Scientist: The target is a cyclic diguanosine monophosphate-binding protein from Gammaproteobacteria.

Its sequence is: MVDDRRIFSRIPFVANAHVLNTEGDVYLNCRVIDVSLNGLLISRPDNWSGKLTDNFTVDLLLNEAQIVIKMQAEVAHLDANSIGFHCKLIDLDSITHLKKLVELNLADEGLLYRELSALVDMPEN

The starting minibinder is: HNREINYGAFLDRNMRLLPAIFRARRERPGDRALRRFARRYARNFSAFLTDDDPDRTFDRMRRESEELQREFDELLRQ

Co-folded model of the target and the binder:
């Protein structure tokens, strides 16, 4: 997995996701392990049959489904215990919620801002 | 308007741009144009992260990523 994902997220929290495709495969209430600006990691369901690069609609459910973040995502990581998704398409309401989720739940939000500040403050000599 | 946007392409571009800008700043520490670009980039990405207005967020994602990539490429050609 590419290290660039580390810049955006490491959130230990409890959330569920619904994962669906257009072929009728449905995986409800998957446990979310990690969320970032570019995707999410879930616990692998027992009956998972998807493969790398397969596309799914992923509904990330927050606050007892009061907030739903909807994305079109592809499988980017797949092992015995987890499935990682890379977000390809997201709607405007969902991106606003995702940005807030990441902002409020990153233990390390200051890390990203510190890296951005370092770009500006690098000495000329 | 609740249309879908190509968020993956936007993030993939920025994940490549950020380390490339760091590298270029380190290699050209006295380049004032590159420093001004880096400052503008940092300001714009910070605004994307904190902007609550969906329409402005969409406009930033589409417009600024493409423009910033082109500007960065031009700065590196000297």
């Amino acid at each position: 997995m590419v290290d660039d994902r580390r810049i955006f997220s490491r959130i230990p929290f409890v959330a569920n996701a619904h994962v669906l495709n257009t072929e009728g495969d449905v995986y409800l209430n998957c446990r979310v392990i990690d969320v970032s600006l570019n995707g999410l990691l879930i616990s692998r369901p027992d009956n998972w049959s998807g493969k790398l690069t397969d596309n799914f609609t992923v509904d990330l459910l927050l606050n007892e489904a009061q907030i739903v973040i909807k994305m079109q995502a592809e499988v980017a990581h797949l092992d015995a215990n987890s499935i990682g998704f890379h977000c390809k398409l997201i709607d405007l309401d969902s991106i606003t919620h995702l940005k807030k989720l990441v902002e409020l739940n990153l233990a390390d939000e200051g890390l990203l801002y510190r890296e951005l500040s370092a770009l500006v403050d690098m000495p000329e000599n | 308007h609740n249309r879908e946007i190509n968020y993956g392409a936007f993030l993939d571009r920025n994940m490549r741009l950020l380390p490339a800008i760091f590298r270029a700043r380190r290699e050209r520490p006295g380049d004032r144009a590159l420093r001004r670009f880096a400052r503008r980039y940092a300001r714009n990405f910070s605004a994307f992260l904190t902007d609550d207005d969906p329409d402005r967020t969409f406009d930033r994602m589409r417009r600024e990523s493409e423009e910033l990539q082109r500007e960065f490429d031009e700065l590196l050609r000297q």

Colleague: Every structure and outcome here comes from comparing computed predictions, not from measurement.

Scientist: Is the binder's D12L/R26E/D55E variant predicted to bind more strongly?

Colleague: No, it is predicted to be weaker. In the parent, the best design so far, Asp12 hydrogen-bonds to target His86, while Arg26 and Asp55 only graze the target. Leucine cannot make that bond, but the variant has no reliable placement, so the cause stays open.

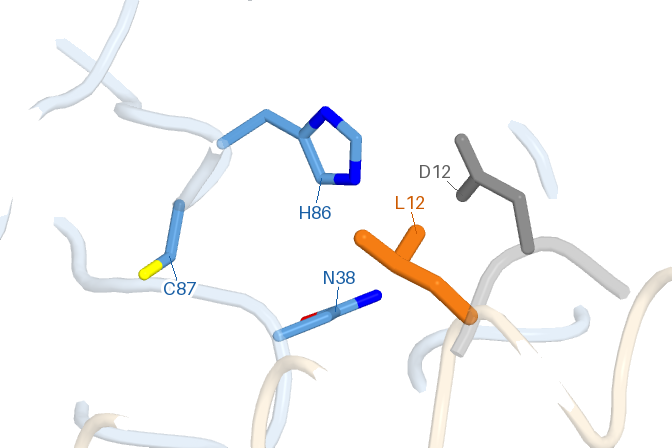
D12L overlaid on the parent's pose, with the old side chain gray, the new one orange, and target Asn38, His86 and Cys87 blue. Each close-up shows one of several predicted models, with close polar atoms joined by dashes; the text follows the consensus of the predictions, so the two can differ.

Scientist: Should we consider L49R/P54E a downgrade?

Colleague: Yes, a predicted downgrade. The parent's Leu49 rests against target Leu112 and Tyr113, and its Pro54 against target Leu92. Charges may suit these nonpolar contacts poorly, though the variant's pose is uncertain and neither edit is isolated.

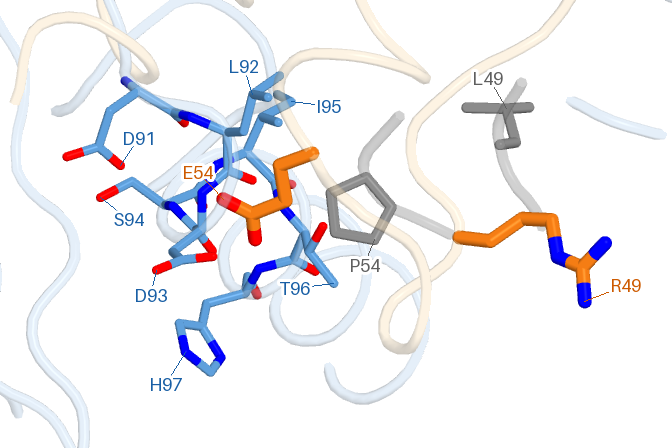
L49R/P54E overlaid on the parent's pose, beside target Asp91 through His97.

Scientist: Is predicted binding preserved with R3T?

Colleague: No, it is predicted to fall. Binder Arg3 sits in a loop and only brushes target Ile90, Asp91 and Leu92. The variant cannot be placed with confidence, and such slight contacts don't explain the loss.

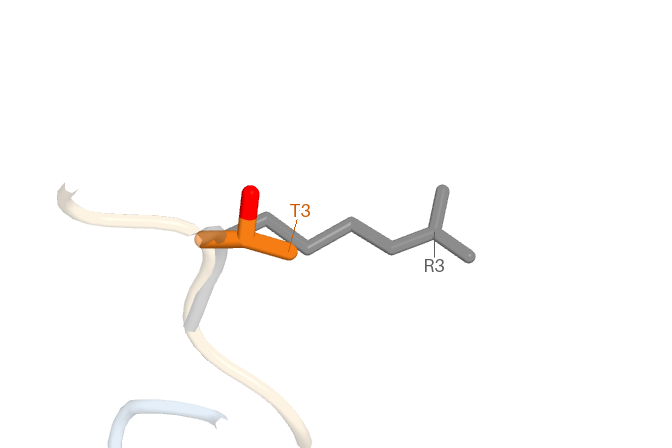
R3T, with no target residue near enough to draw.

Scientist: Is N2S/I5L expected to be a stronger binder?

Colleague: No, it is modelled as weaker. Binder Asn2 hydrogen-bonds to target Asp91 and the backbone of Leu92 and Asp93. Binder Ile5, in a short strand, pairs backbones with target Ile90. Serine may be too short, and leucine favors strands less than isoleucine, but there is no dependable pose to check either idea.

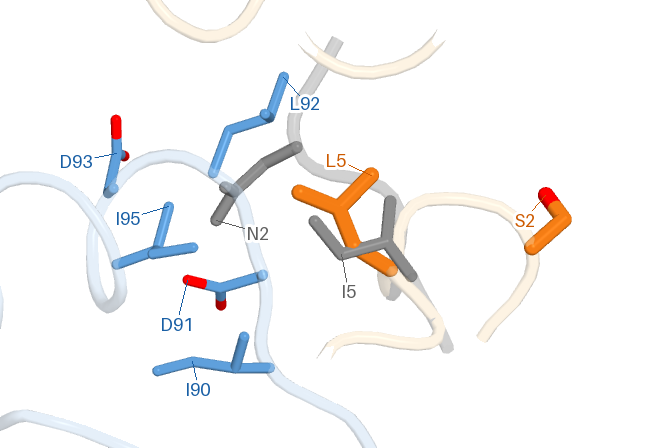
N2S/I5L beside target Ile90, Asp91, Leu92, Asp93 and Ile95.

Scientist: Does N6Y/A42V count as a step down?

Colleague: Yes, a computed step down. The parent's Asn6 lies against target Leu89, and its Ala42, in the second helix, against target Leu116. Both replacements are bulkier and might crowd those spots, although their contacts are unresolved.

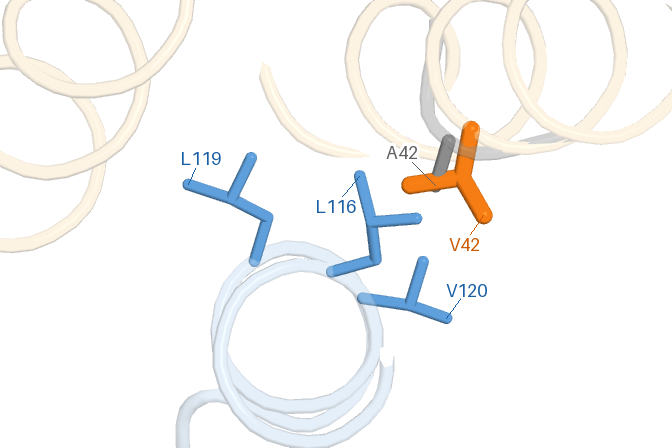
A42V near target Leu116, Leu119 and Val120.

Scientist: Does modelled binding hold up with P54T?

Colleague: It is predicted to hold and greatly improve. In the binder's third helix, Pro54 touches target Leu92, whereas Thr54 packs against target Ile95 and hydrogen-bonds to Thr96 and Lys99. Threonine offers both a methyl and a hydroxyl, which probably suits this partly polar target helix. The gain comes even though binder Asp12 loses its bond to target His86. This variant becomes the parent.

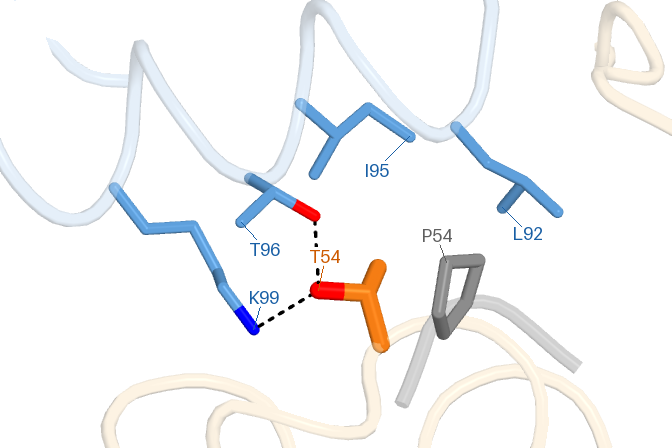
P54T with target Leu92, Ile95, Thr96 and Lys99, the old binder overlaid on the new pose.

Scientist: Is N2L/D12R/D55I predicted to bind more tightly?

Colleague: No, far more weakly in the prediction. In the parent, Asn2 bonds to target Asp91 and Asp93, Asp12 skims target His86 and Lys88, and Asp55 leans on target Leu92. Leucine cannot supply asparagine's side-chain hydrogen bonds, a plausible cause, but three edits and no trustworthy pose leave it unsettled.

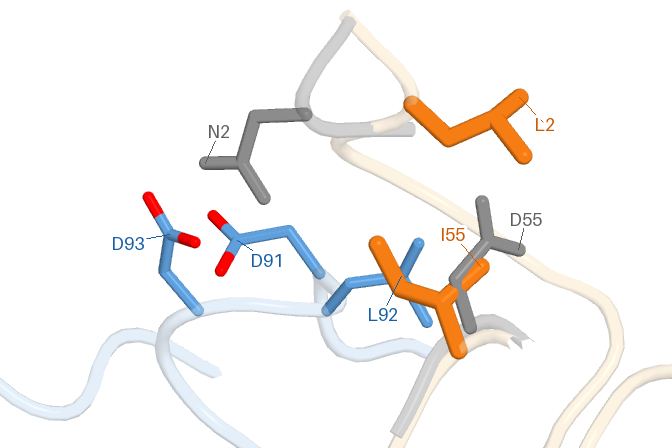
N2L/D55I overlaid on the parent's pose, near target Asp91, Leu92 and Asp93.

Scientist: Would you call R3K/L11V/F45A a downgrade?

Colleague: Yes, a large predicted one. Binder Arg3 now shares a backbone hydrogen bond with target Leu92, binder Leu11 meets target Asn38, and binder Phe45 covers target Leu112 and Leu116. Shrinking two hydrophobic side chains could leave gaps, though the variant's arrangement is unclear.

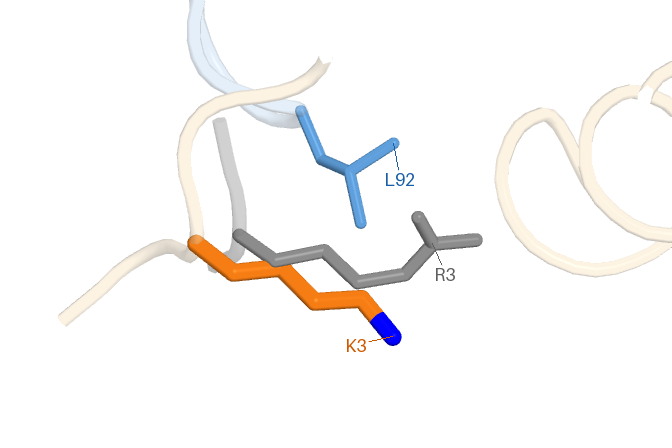
R3K beside target Leu92.

Scientist: Is binding expected to be preserved with E4Y?

Colleague: No, predicted binding drops sharply. Glu4, in the binder's strand, lies against target Leu89 and Ile90. A rigid ring may fit poorly there, or the charge may matter. With no credible pose for tyrosine, the contacts don't explain so large a loss.

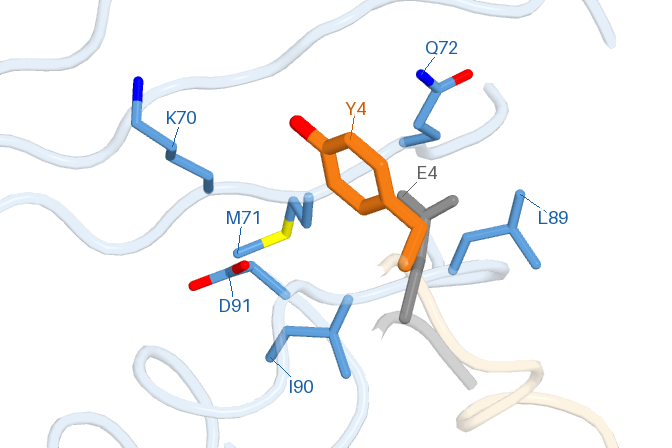
E4Y near target Lys70, Gln72, Leu89 and Ile90.

Scientist: Is Y7V/A42D/T54N modelled as stronger?

Colleague: No, it is computed to be much weaker. Tyr7, in the binder's first helix, nestles against target Cys87 and Ile90 and hydrogen-bonds to the backbone of Leu37, which valine's side chain cannot do. Binder Asp42 would put a charge by target Leu116 and Leu119, and binder Asn54 lacks threonine's methyl. Any of these could hurt, and no clear pose emerges.

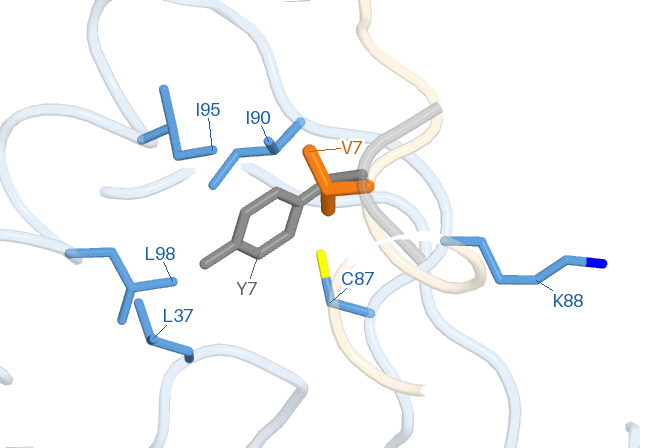
Y7V among target Leu37, Cys87, Ile90, Ile95 and Leu98.

Scientist: Should N2K be considered a downgrade?

Colleague: Yes, a severe one in the prediction. Binder Lys2 hardly reaches target Asp91, and the asparagine's hydrogen bonds to target Asp91, Leu92 and Asp93 vanish. Binder Arg3 also loses its backbone bond to target Leu92. This single edit suggests that hydrogen-bond geometry matters more here than a positive charge near two aspartates.

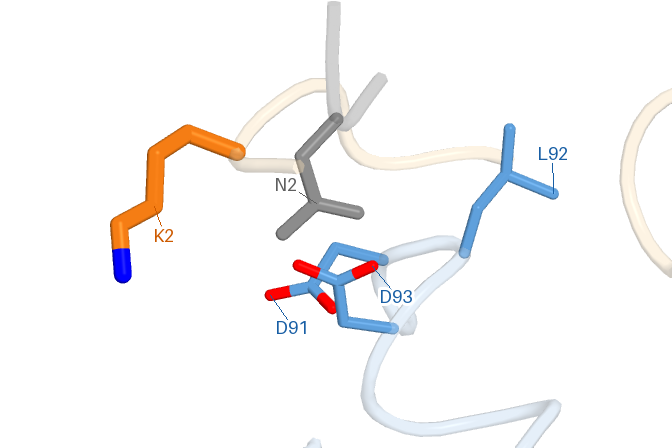
N2K beside target Asp91, Leu92 and Asp93.

Scientist: Does R25K preserve predicted binding?

Colleague: Yes, the prediction is essentially unchanged. In the binder's first helix, Arg25 touches target Met122 and bonds to its backbone. Lysine loses the bond but lies against target Leu119 as well as Met122, so that bond appears dispensable. The parent keeps Arg25.

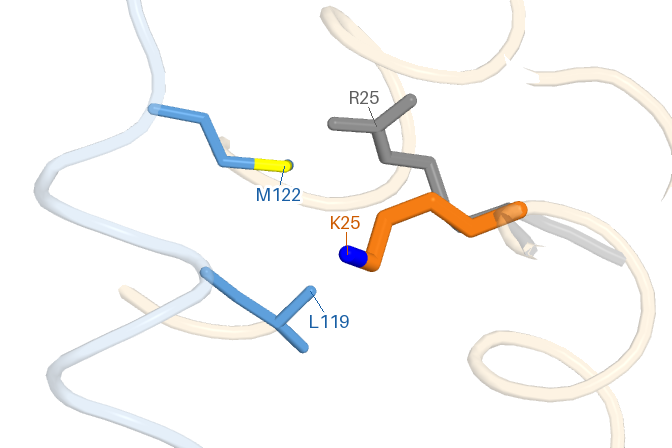
R25K with target Leu119 and Met122, the old binder overlaid on the new pose.

Scientist: Is P19N/S46L predicted to be stronger?

Colleague: Yes, it is modelled as stronger. In the binder's second helix, Ser46 scarcely meets target Leu116, while Leu46 packs against it. Binder Pro19 has no steady contact, and Asn19 only grazes target Asp4. Better hydrophobic cover is a reasonable explanation, but neither edit is tested alone. Both join the parent.

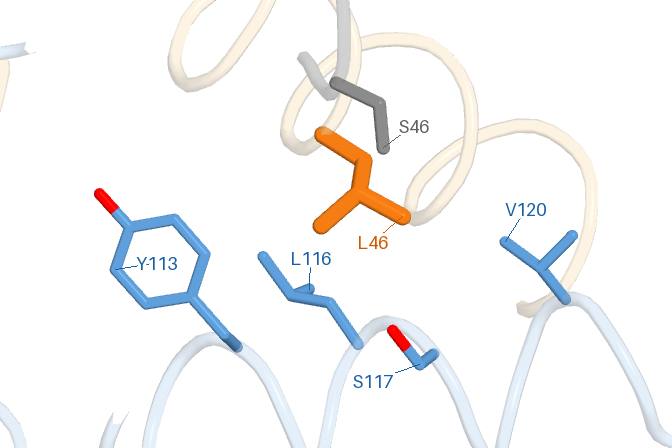
S46L near target Tyr113, Leu116, Ser117 and Val120.

Scientist: Is R36H a step down from that parent?

Colleague: No, essentially a lateral move in the prediction. Neither arginine nor histidine at this position in the binder's second helix makes lasting contact with the target, which probably explains the indifference. The edit is not kept.

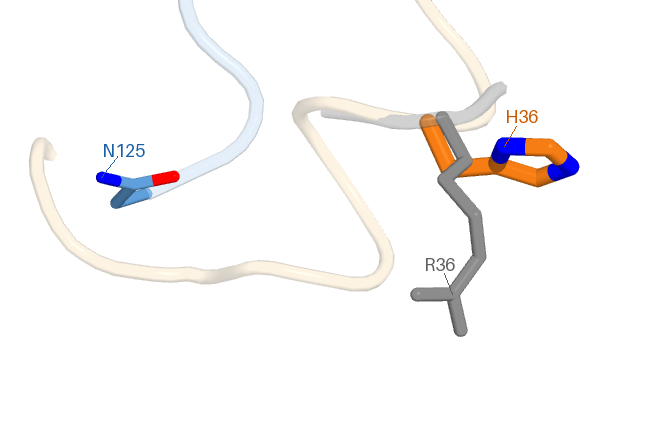
R36H with target Asn125.

Scientist: Is modelled binding maintained with N2Y/Y7Q/R32Y?

Colleague: No, it is predicted to fall steeply. Binder Tyr2 keeps none of the asparagine's contacts. Binder Gln7 still bonds to the backbone of target Leu37 but no longer packs against that residue, and binder Gly8 loses its bond to target Lys88. Binder Tyr32 trades arginine's bond to target Asn125 for contact with Glu124. Damage at binder position 2 would agree with N2K, though the other edits may contribute.

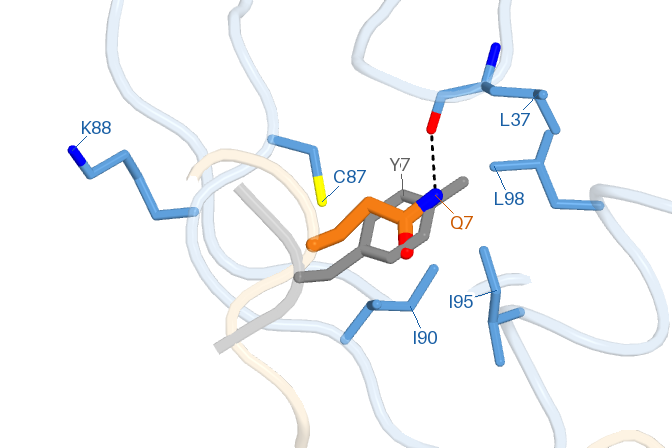
Y7Q among target Leu37, Cys87, Lys88, Ile90 and Ile95.

Scientist: Is N6S/D51T expected to bind more strongly?

Colleague: No, it is predicted to be weaker. Binder Asn6 rests on target Leu89, which the shorter serine only skims. Binder Thr51 retains the aspartate's backbone bond to target Lys99. The thinner strand contact may matter, but the edits come together, and binder Leu11 and Met15 also lose touch with target Phe8.

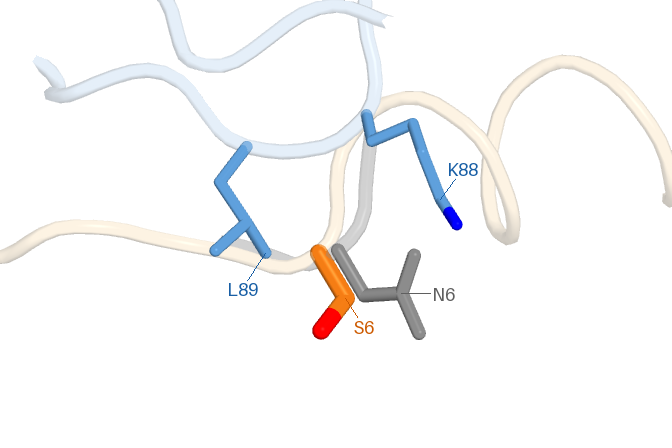
N6S beside target Lys88 and Leu89.

Scientist: Should we regard F22K/R25L/D55A as a downgrade?

Colleague: No, a predicted upgrade. In the binder's first helix, Phe22 lies against target Glu115 and Leu119, whereas Lys22 forms a salt bridge with that glutamate. Binder Leu25 keeps arginine's contact with target Met122 but not Leu119, and binder Ala55 loosens the contact with target Leu92. The charge pairing may help, though no edit can take sole credit. All three pass into the parent.

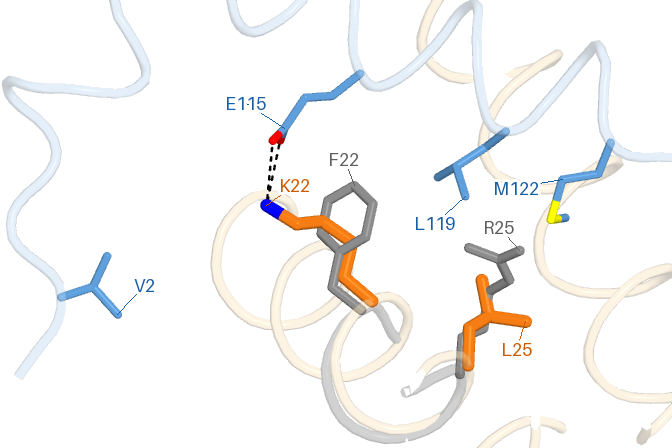
F22K/R25L with target Val2, Glu115, Leu119 and Met122.

Scientist: Is predicted binding preserved with G8F/D12L?

Colleague: No, it is computed to be greatly reduced. Binder Gly8 shares a backbone hydrogen bond with target Lys88, while binder Asp12 now has no steady partner. So close an approach may leave no room for phenylalanine, but this is an inference from paired edits without a reliable pose.

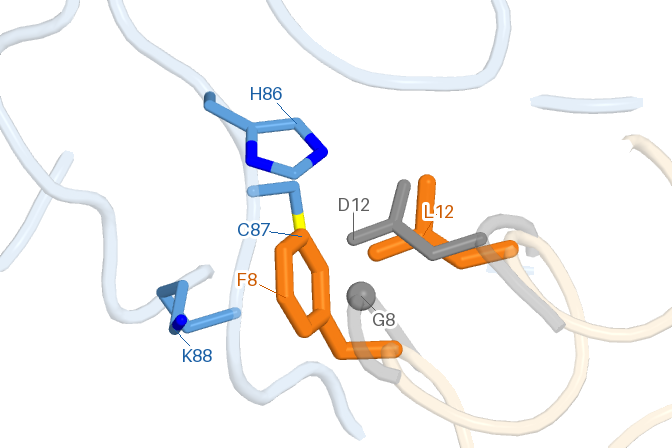
G8F/D12L overlaid on the parent's pose, near target His86, Cys87 and Lys88.

Scientist: Is K22M/Y41F modelled as a stronger binder?

Colleague: No, it is predicted to bind about as well. Binder Met22 replaces the salt bridge to target Glu115 with simple packing, and neither ring at binder position 41 steadily touches the target. The salt bridge therefore seems optional. The parent stays as it is.

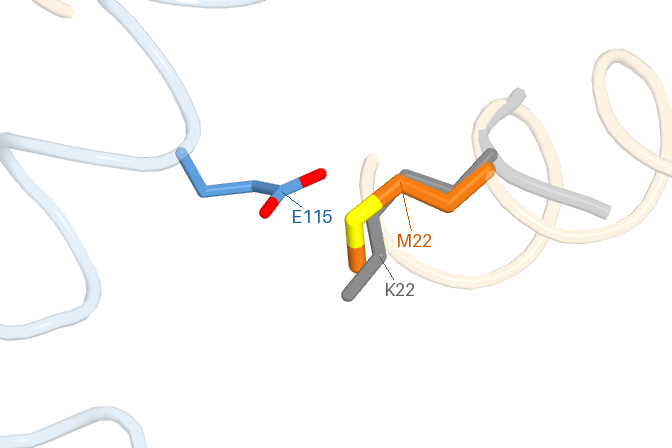
K22M beside target Glu115.

Scientist: Which design is best overall?

Colleague: The one carrying P19N/F22K/R25L/S46L/P54T/D55A. It is predicted to bind far better than the start, with a confidently modelled interface.

Its sequence is: HNREINYGAFLDRNMRLLNAIKRALRERPGDRALRRFARRYARNFLAFLTDDDTARTFDRMRRESEELQREFDELLRQ

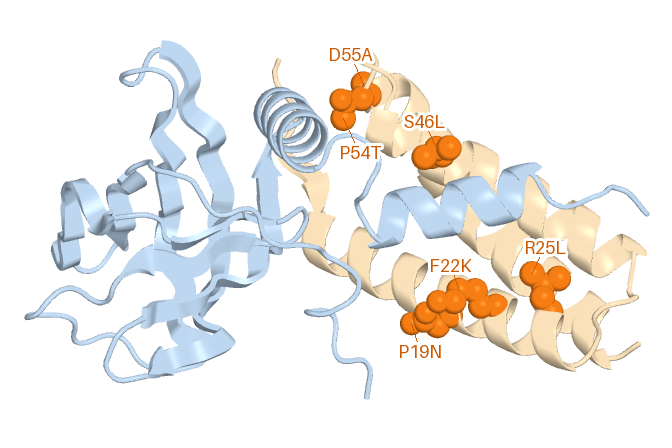
The whole final complex, with the target pale blue, the binder pale orange, and side chains that differ from the start as orange spheres.

Scientist: What does this target want from a binder?

Colleague: The predictions favor a binder whose opening segment follows target Lys88 through Asp93 with backbone hydrogen bonds. Single edits support keeping binder Asn2, a compact amide that bonds to the target's aspartates, along with Arg3 and Glu4. Contacts and combined edits suggest keeping the binder's branched Ile5, its Asn6, a Tyr7 that both packs and hydrogen-bonds, and a tiny Gly8. At binder position 54 they clearly favor threonine, which meets target Ile95 and bonds to Thr96 and Lys99.

Along target Leu112, Tyr113, Leu116 and Leu119, they lean toward nonpolar binder side chains: a small Ala42 and the larger Phe45, Leu46 and Leu49. Binder positions 22, 25, 36 and 41 appear more tolerant. The predictions argue against replacing binder Asn2 or having proline at 54 and, less certainly, against bulk at 8, charge at 42 or 49, and a smaller side chain at 45.